Biochemist: The target is the bacterial small ribosomal subunit protein uS19, and the binder is a nanobody, numbered sequentially along its chain.
Target sequence: MARSLKKPPFVGRDVYRKLKSVLDRDSSTTGRNGFDTKSRATTILPEMIGLTIGIHNGMSFVQVFITEEMVGDKLGMYAPTRKFVKHAGDRKS
Starting nanobody: QVQLQESGGGLVQPGGSLRLSCAASGTILNSYLMGWYRQAPGKERELVASIFYFGYTDYAESVEGRFTISRDNVKNTLYLQMNSLKPEDTAMYYCRDLYRGSWGQGTQVTVSS

Structure prediction before any mutation:
Amino acid sequence: MARSLKKPPFVGRDVYRKLKSVLDRDSSTTGRNGFDTKSRATTILPEMIGLTIGIHNGMSFVQVFITEEMVGDKLGMYAPTRKFVKHAGDRKS
Amino acid sequence: QVQLQESGGGLVQPGGSLRLSCAASGTILNSYLMGWYRQAPGKERELVASIFYFGYTDYAESVEGRFTISRDNVKNTLYLQMNSLKPEDTAMYYCRDLYRGSWGQGTQVTVSS
């Protein structure tokens, strides 16, 4: 059921400002630069395609190149924590 | 090819108002981030106002409270309402799609004393 609500995407204010700055630069054909952010809940926008965004995972900024298939996902999905350990017992079924 | 076309410029007295429009000649207004820039003679272009599709707006300090950016996503049109115009607002005004980097040809605004 792909008819879920088309909600306005959440975009952190820092991401909005940094994205505006990157896109405002006088680049020739590509705004190939990127930026770092701690805003893991930001939704990936079409405007971000082709940028490399550093996404904080609690320890460092994981550099992620944004592709079209990623649009609509949250930035944090692409920067998992380094110490993620799967324990089925922790989740209790 | 996408072209942006500005309109609504002209000569106006101080304290007057103008409404600028920017229309796309192709299907470009999928962009979330659009802006108005201006360039006075001998100066660099400056970002005057920007809008993010669901209502984030941002303004240069020199125009805040006097200018209002808006967009009509159905008509694919970006607007700049300019009130309380001052001689220092005299400039060529440009519409820009910040995702594509596209510029319009510009529309002249002249505020004469």
Every structure and every binding outcome discussed here is a computational prediction, not a laboratory measurement. First mutation: F54P, in CDR2. How does it fare?

Structural biologist: F54P ranks about level with the start, so Phe54 stays. Phe54 packs against the target's Pro8. The model gives no dependable placement for Pro54, so its contacts can't be read. Perhaps that aromatic contact contributes little.

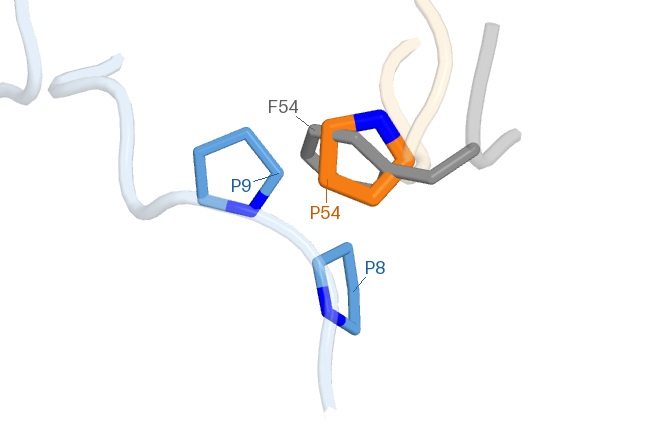
Close-up of F54P beside the target's Pro8 and Pro9, with the old side chain gray, the new one orange and the target's residues blue. Throughout, dashed lines are the polar contacts of just the one model drawn; the discussion ignores those that don't recur across predictions.

Biochemist: Next door in CDR2, what does Y53F do?

Structural biologist: It makes no real difference to predicted binding, and Tyr53 is kept. Tyr53 packs on the target's Pro8, and so does Phe53. The mutation removes only a hydroxyl, which has no listed contact of its own, so a tie is unsurprising.

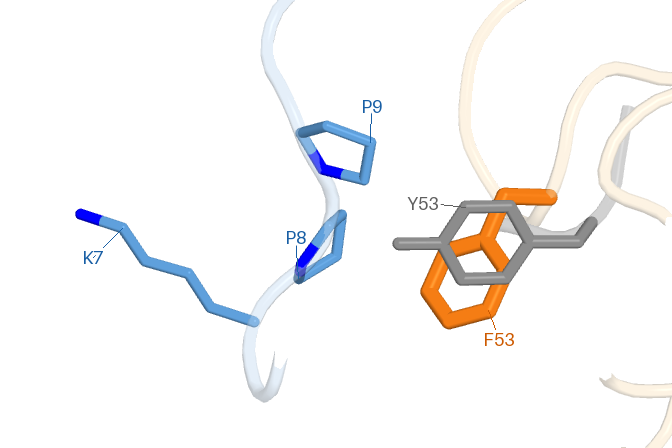
Close-up of Y53F with the target's Lys7, Pro8 and Pro9.

Biochemist: Now a pair on the starting design: L33D in CDR1 with Y56D in CDR2.

Structural biologist: L33D/Y56D is predicted to impair binding and is dropped. Leu33 packs on the target's Tyr16 and Lys20, and its backbone hydrogen-bonds to Glu47. Tyr56 packs on Arg13 and Tyr16 and hydrogen-bonds to the backbone of Val11. The variant has no reliable pose, but one likely problem is putting a negative charge at position 33, near Glu47. The pair doesn't show which mutation does the harm.

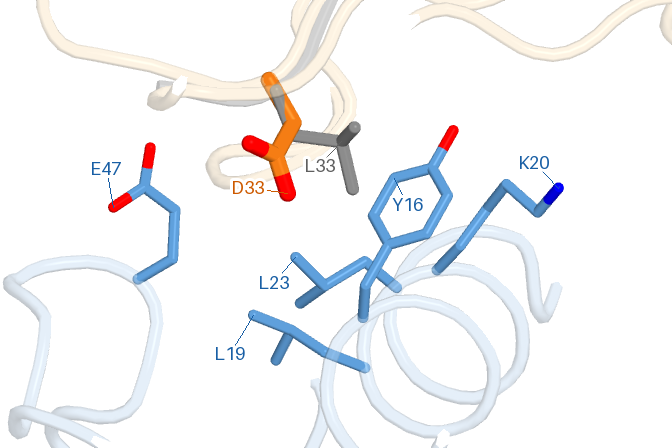
Close-up of L33D, laid onto the earlier design's pose, with the target's Tyr16, Leu19, Lys20, Leu23 and Glu47.

Biochemist: Suppose Tyr56 becomes methionine instead, and its CDR2 neighbor changes too: Y56M/D58V.

Structural biologist: That variant ranks lower, and the running best is still the start. Asp58 forms a salt bridge with the target's Lys20 and packs on Tyr16. Valine has no charge to offer Lys20, and methionine lacks tyrosine's ring and hydroxyl. Either loss could contribute; the placement is too uncertain to say more.

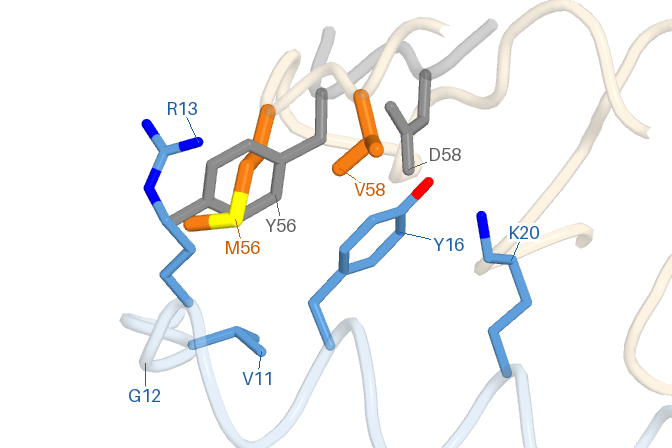
Close-up of Y56M and D58V with the target's Val11, Gly12, Arg13, Tyr16 and Lys20.

Biochemist: Back to position 54, with a charge this time: F54D alone.

Structural biologist: F54D is predicted to impair binding, so Phe54 remains. Here a single mutation carries the whole effect. A charged aspartate is probably a poor replacement for a ring resting on the target's Pro8, though the modelled pose is too unsure to show where Asp54 goes.

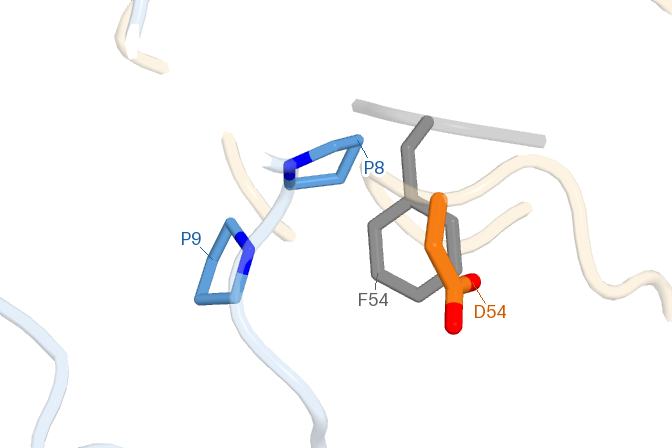
Close-up of F54D with the target's Pro8 and Pro9.

Biochemist: And F54D combined with L33F in CDR1?

Structural biologist: L33F/F54D also ranks below the running best and goes no further. F54D is already unfavorable alone, so the result says little about Phe33. The larger ring may not fit where Leu33 meets Tyr16 and Lys20, but no trustworthy pose confirms that.

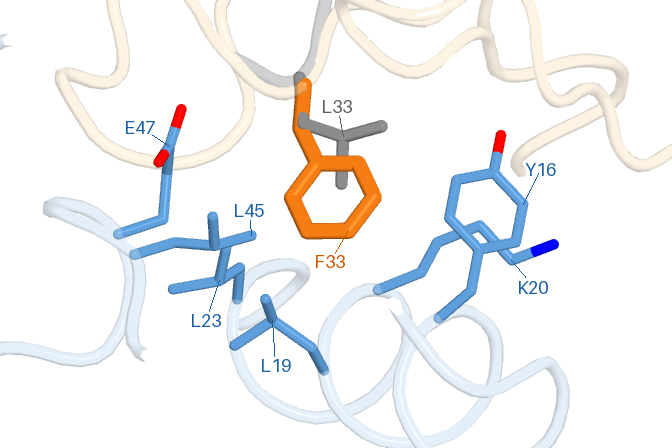
Close-up of L33F with the target's Tyr16, Leu19, Lys20, Leu23, Leu45 and Glu47.

Biochemist: Position 53 again, now with a long, positively charged side chain: Y53K.

Structural biologist: Y53K ranks higher and becomes the running best. The contacts don't explain why: Tyr53 packs on the target's Pro8, while Lys53 holds no lasting contact with the target at all. What can be said is that the tyrosine ring isn't needed here.

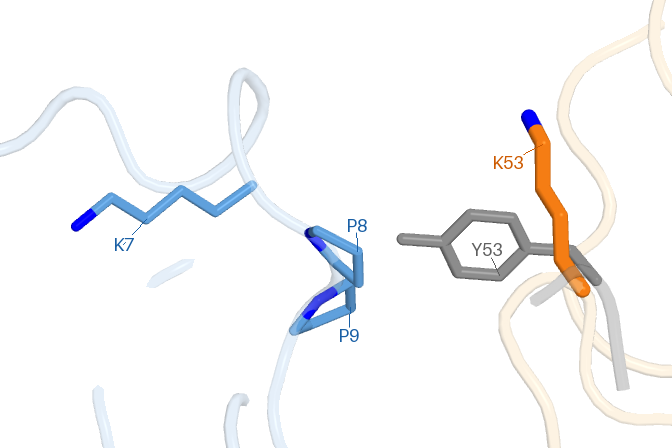
Close-up of Y53K with the target's Lys7, Pro8 and Pro9.

Biochemist: With Lys53 in place, consider L33M in CDR1 and D58G in CDR2.

Structural biologist: L33M/D58G ranks far lower and is rejected. In the running best, Leu33 packs on the target's Tyr16, Leu19, Lys20 and Glu47, and Asp58 keeps its salt bridge with Lys20. Glycine has no side chain to make that bridge, which is a plausible part of the loss. Met33's share can't be separated.

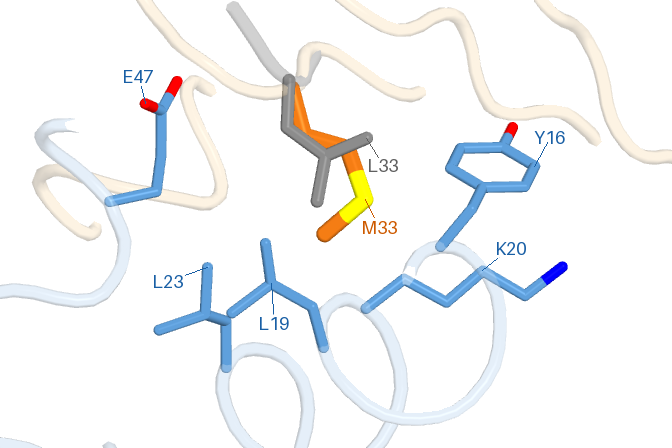
Close-up of L33M, laid onto the earlier design's pose, with the target's Tyr16, Leu19, Lys20, Leu23 and Glu47.

Biochemist: Two CDR2 positions turn to isoleucine next: S50I/F54I.

Structural biologist: S50I/F54I is predicted to impair binding severely, and neither mutation is kept. Ser50 hydrogen-bonds to the target's Tyr16, something isoleucine's hydrocarbon side chain cannot do. Phe54 packs on Pro8 and Pro9. Losing the Ser50 side-chain bond may matter, but the two changes come together and the pose is unreliable.

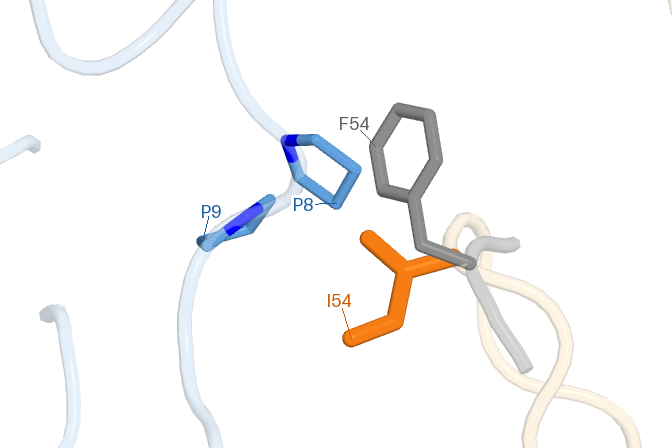
Close-up of F54I, laid onto the earlier design's pose, with the target's Pro8 and Pro9.

Biochemist: F54E/Y56F puts an acid at 54 and removes the hydroxyl at 56.

Structural biologist: F54E/Y56F ranks far below the running best, which stands. Tyr56 hydrogen-bonds to the backbones of the target's Val11 and Arg13, and phenylalanine cannot. Glu54 brings a charge to the proline contact, much as the unfavorable Asp54 does. Both are reasonable suspects, and neither is isolated.

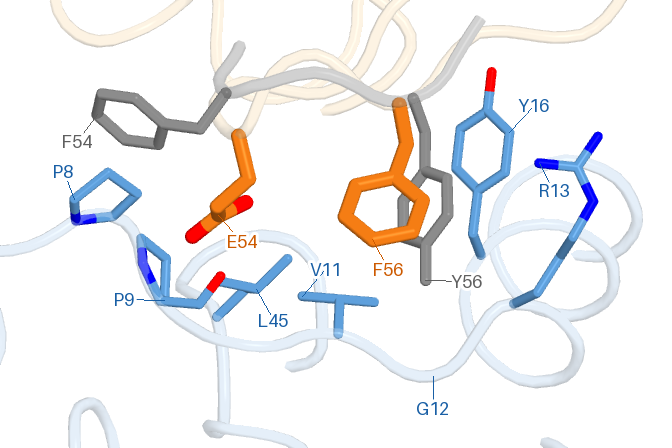
Close-up of Y56F and F54E, laid onto the earlier design's pose, with the target's Pro8, Pro9, Val11, Gly12, Arg13, Tyr16 and Leu45.

Biochemist: What if Leu33 is simply trimmed, as L33A alone?

Structural biologist: In this design, L33A is predicted to impair binding severely, and Leu33 stays. The leucine touches the target's Tyr16, Leu19, Lys20 and Glu47. Alanine is much smaller and probably can't fill that space, although its own placement isn't resolved.

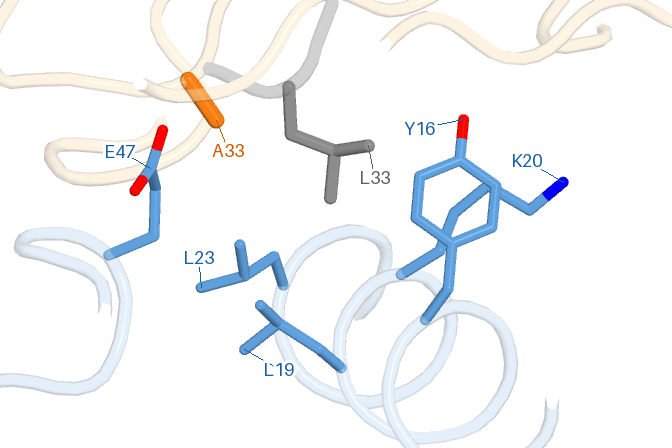
Close-up of L33A with the target's Tyr16, Leu19, Lys20, Leu23 and Glu47.

Biochemist: Two neighbors in CDR1: Y32G/L33I.

Structural biologist: Y32G/L33I comes out about even, so the running best is unchanged. Gly32 loses Tyr32's packing on the target's Pro9, Leu45, Pro46 and Glu47 but keeps the backbone hydrogen bond to Glu47. Ile33 still packs on Tyr16, Leu19 and Lys20, without Leu33's backbone bond to Glu47. Isoleucine's similar size and greasiness may help hold the ranking level despite those losses.

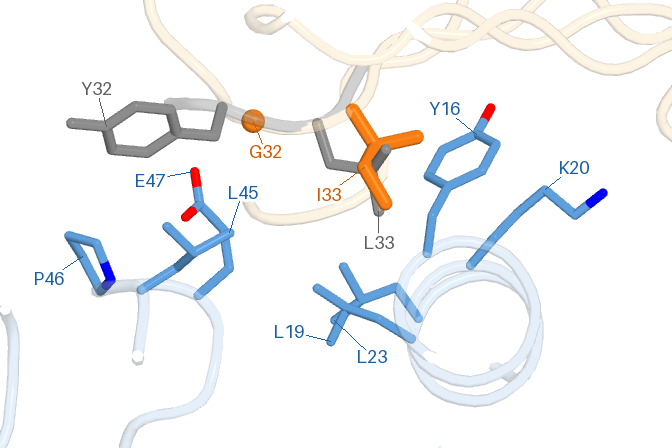
Close-up of L33I and Y32G with the target's Tyr16, Leu19, Lys20, Leu23, Leu45, Pro46 and Glu47.

Biochemist: L33H in CDR1 comes with Y99T in CDR3.

Structural biologist: This variant ranks far lower and is set aside. Tyr99 packs on the target's Pro46 and Glu47, and threonine has no ring to do the same. Histidine is also more polar than the leucine it replaces. Which change costs more is unknown, as no pose can be relied on.

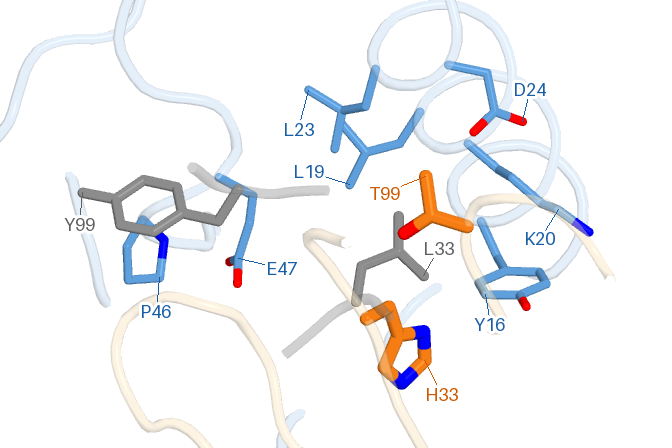
Close-up of L33H and Y99T with the target's Tyr16, Leu19, Lys20, Leu23, Asp24, Pro46 and Glu47.

Biochemist: Now two serines side by side in CDR2: K53S/F54S.

Structural biologist: K53S/F54S ranks far higher and is the new running best. Ser53 packs on the target's Pro46 and hydrogen-bonds to Glu47 through both side chain and backbone; Lys53 had no steady contact. Ser54 gives up Phe54's packing on Pro8 and Pro9 for a hydrogen bond to Tyr16. The whole pose shifts: Phe52 now reaches Leu19 and Lys20, and Leu33 trades Tyr16 for Leu23. Small polar side chains seem to suit this new arrangement, but the credit belongs to the pair.

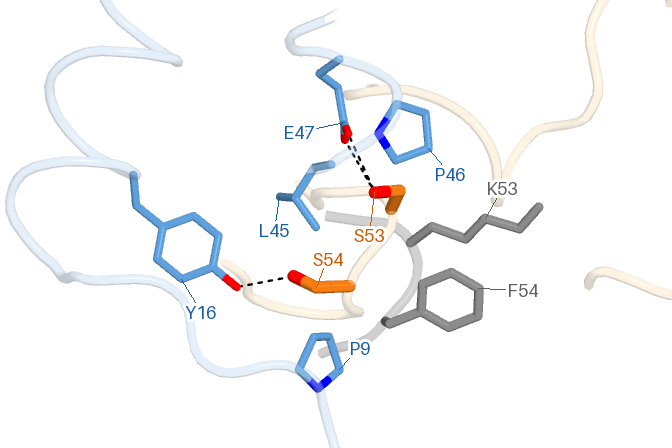
Close-up of F54S and K53S, the old binder laid onto the new pose, with the target's Pro9, Tyr16, Leu45, Pro46 and Glu47.

Biochemist: From that shifted pose, F52V in CDR2 and G101H in CDR3.

Structural biologist: F52V/G101H is predicted to impair binding badly and isn't adopted. Phe52 packs on the target's Tyr16, Leu19 and Lys20, and valine is smaller and has no ring. Gly101 has no steady contact, so the lost aromatic surface is the likelier cause, though His101 can't be cleared.

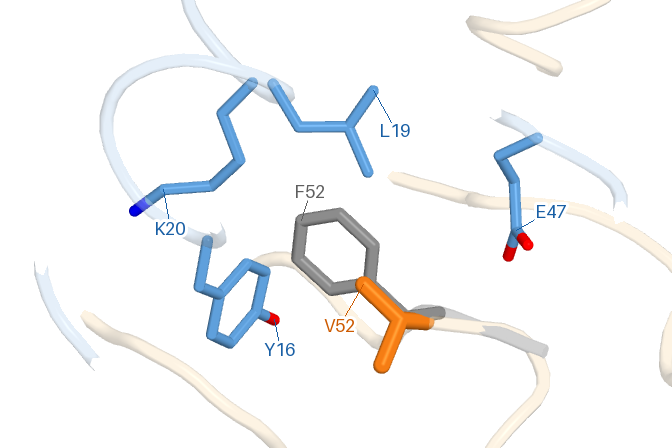
Close-up of F52V with the target's Tyr16, Leu19, Lys20 and Glu47.

Biochemist: Alanine returns at position 33, this time with a second CDR1 mutation: L29V/L33A.

Structural biologist: L29V/L33A ranks higher and is carried forward. Ala33 drops Leu33's packing on the target's Lys20 and Leu23 but keeps its contact with Glu47 and the backbone hydrogen bond there. Position 29 touches nothing steadily before or after. Arg96 swaps its salt bridge with Asp24 for hydrogen bonds to the backbones of Leu23 and Asp24. The shifted pose may tolerate a smaller residue at 33, but Val29's part is unresolved.

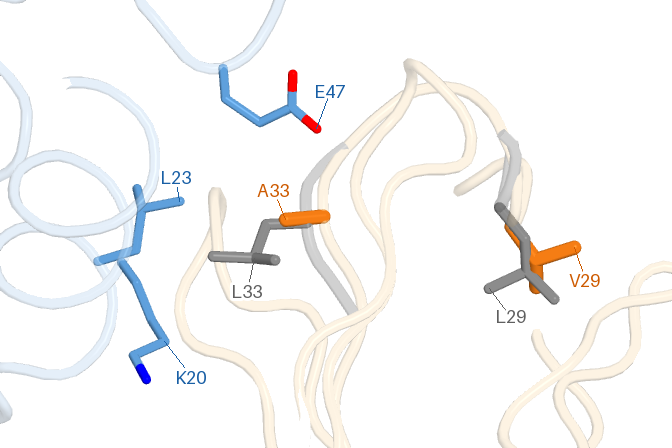
Close-up of L33A and L29V with the target's Lys20, Leu23 and Glu47.

Biochemist: What about S54R/D58I, both in CDR2?

Structural biologist: S54R/D58I ranks far lower, leaving the running best as it is. Ser54 hydrogen-bonds to the target's Tyr16, and Asp58 forms the salt bridge with Lys20. Isoleucine cannot make that bridge, and arginine is far bulkier than serine. Either could be at fault.

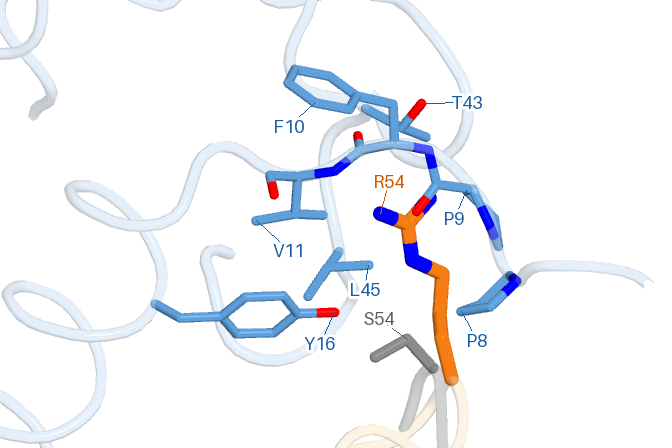
Close-up of S54R, laid onto the earlier design's pose, with the target's Pro8, Pro9, Phe10, Val11, Tyr16, Thr43 and Leu45.

Biochemist: Which design finishes on top, and what does this target want from a binder?

Structural biologist: The overall best carries L29V, L33A, Y53S and F54S, and is predicted to bind far better than the start.
Final nanobody: QVQLQESGGGLVQPGGSLRLSCAASGTIVNSYAMGWYRQAPGKERELVASIFSSGYTDYAESVEGRFTISRDNVKNTLYLQMNSLKPEDTAMYYCRDLYRGSWGQGTQVTVSS

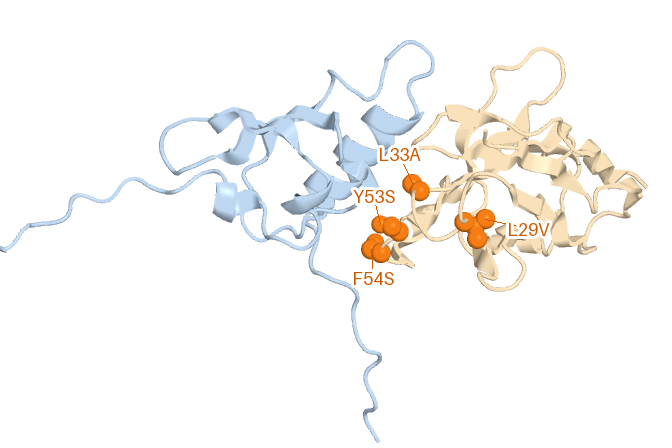
The whole final complex, with the target pale blue, the binder pale orange and the side chains that differ from the start shown as orange spheres.

Structural biologist: The predictions favor an acid at 58 to pair with the target's Lys20; all three uncharged replacements rank lower, though always alongside another mutation. They favor an aromatic at 52 over Tyr16, Leu19 and Lys20, and tyrosines at 56 and 99, again on evidence from paired changes. Around Glu47 and Tyr16, small polar residues at 53 and 54 look best together. Acids at 54 are worth avoiding: aspartate ranks lower even alone. Position 33 seems to depend on the pose: alanine is costly before the shift, yet acceptable after it alongside Val29. So a position is worth retesting once the binding pose moves.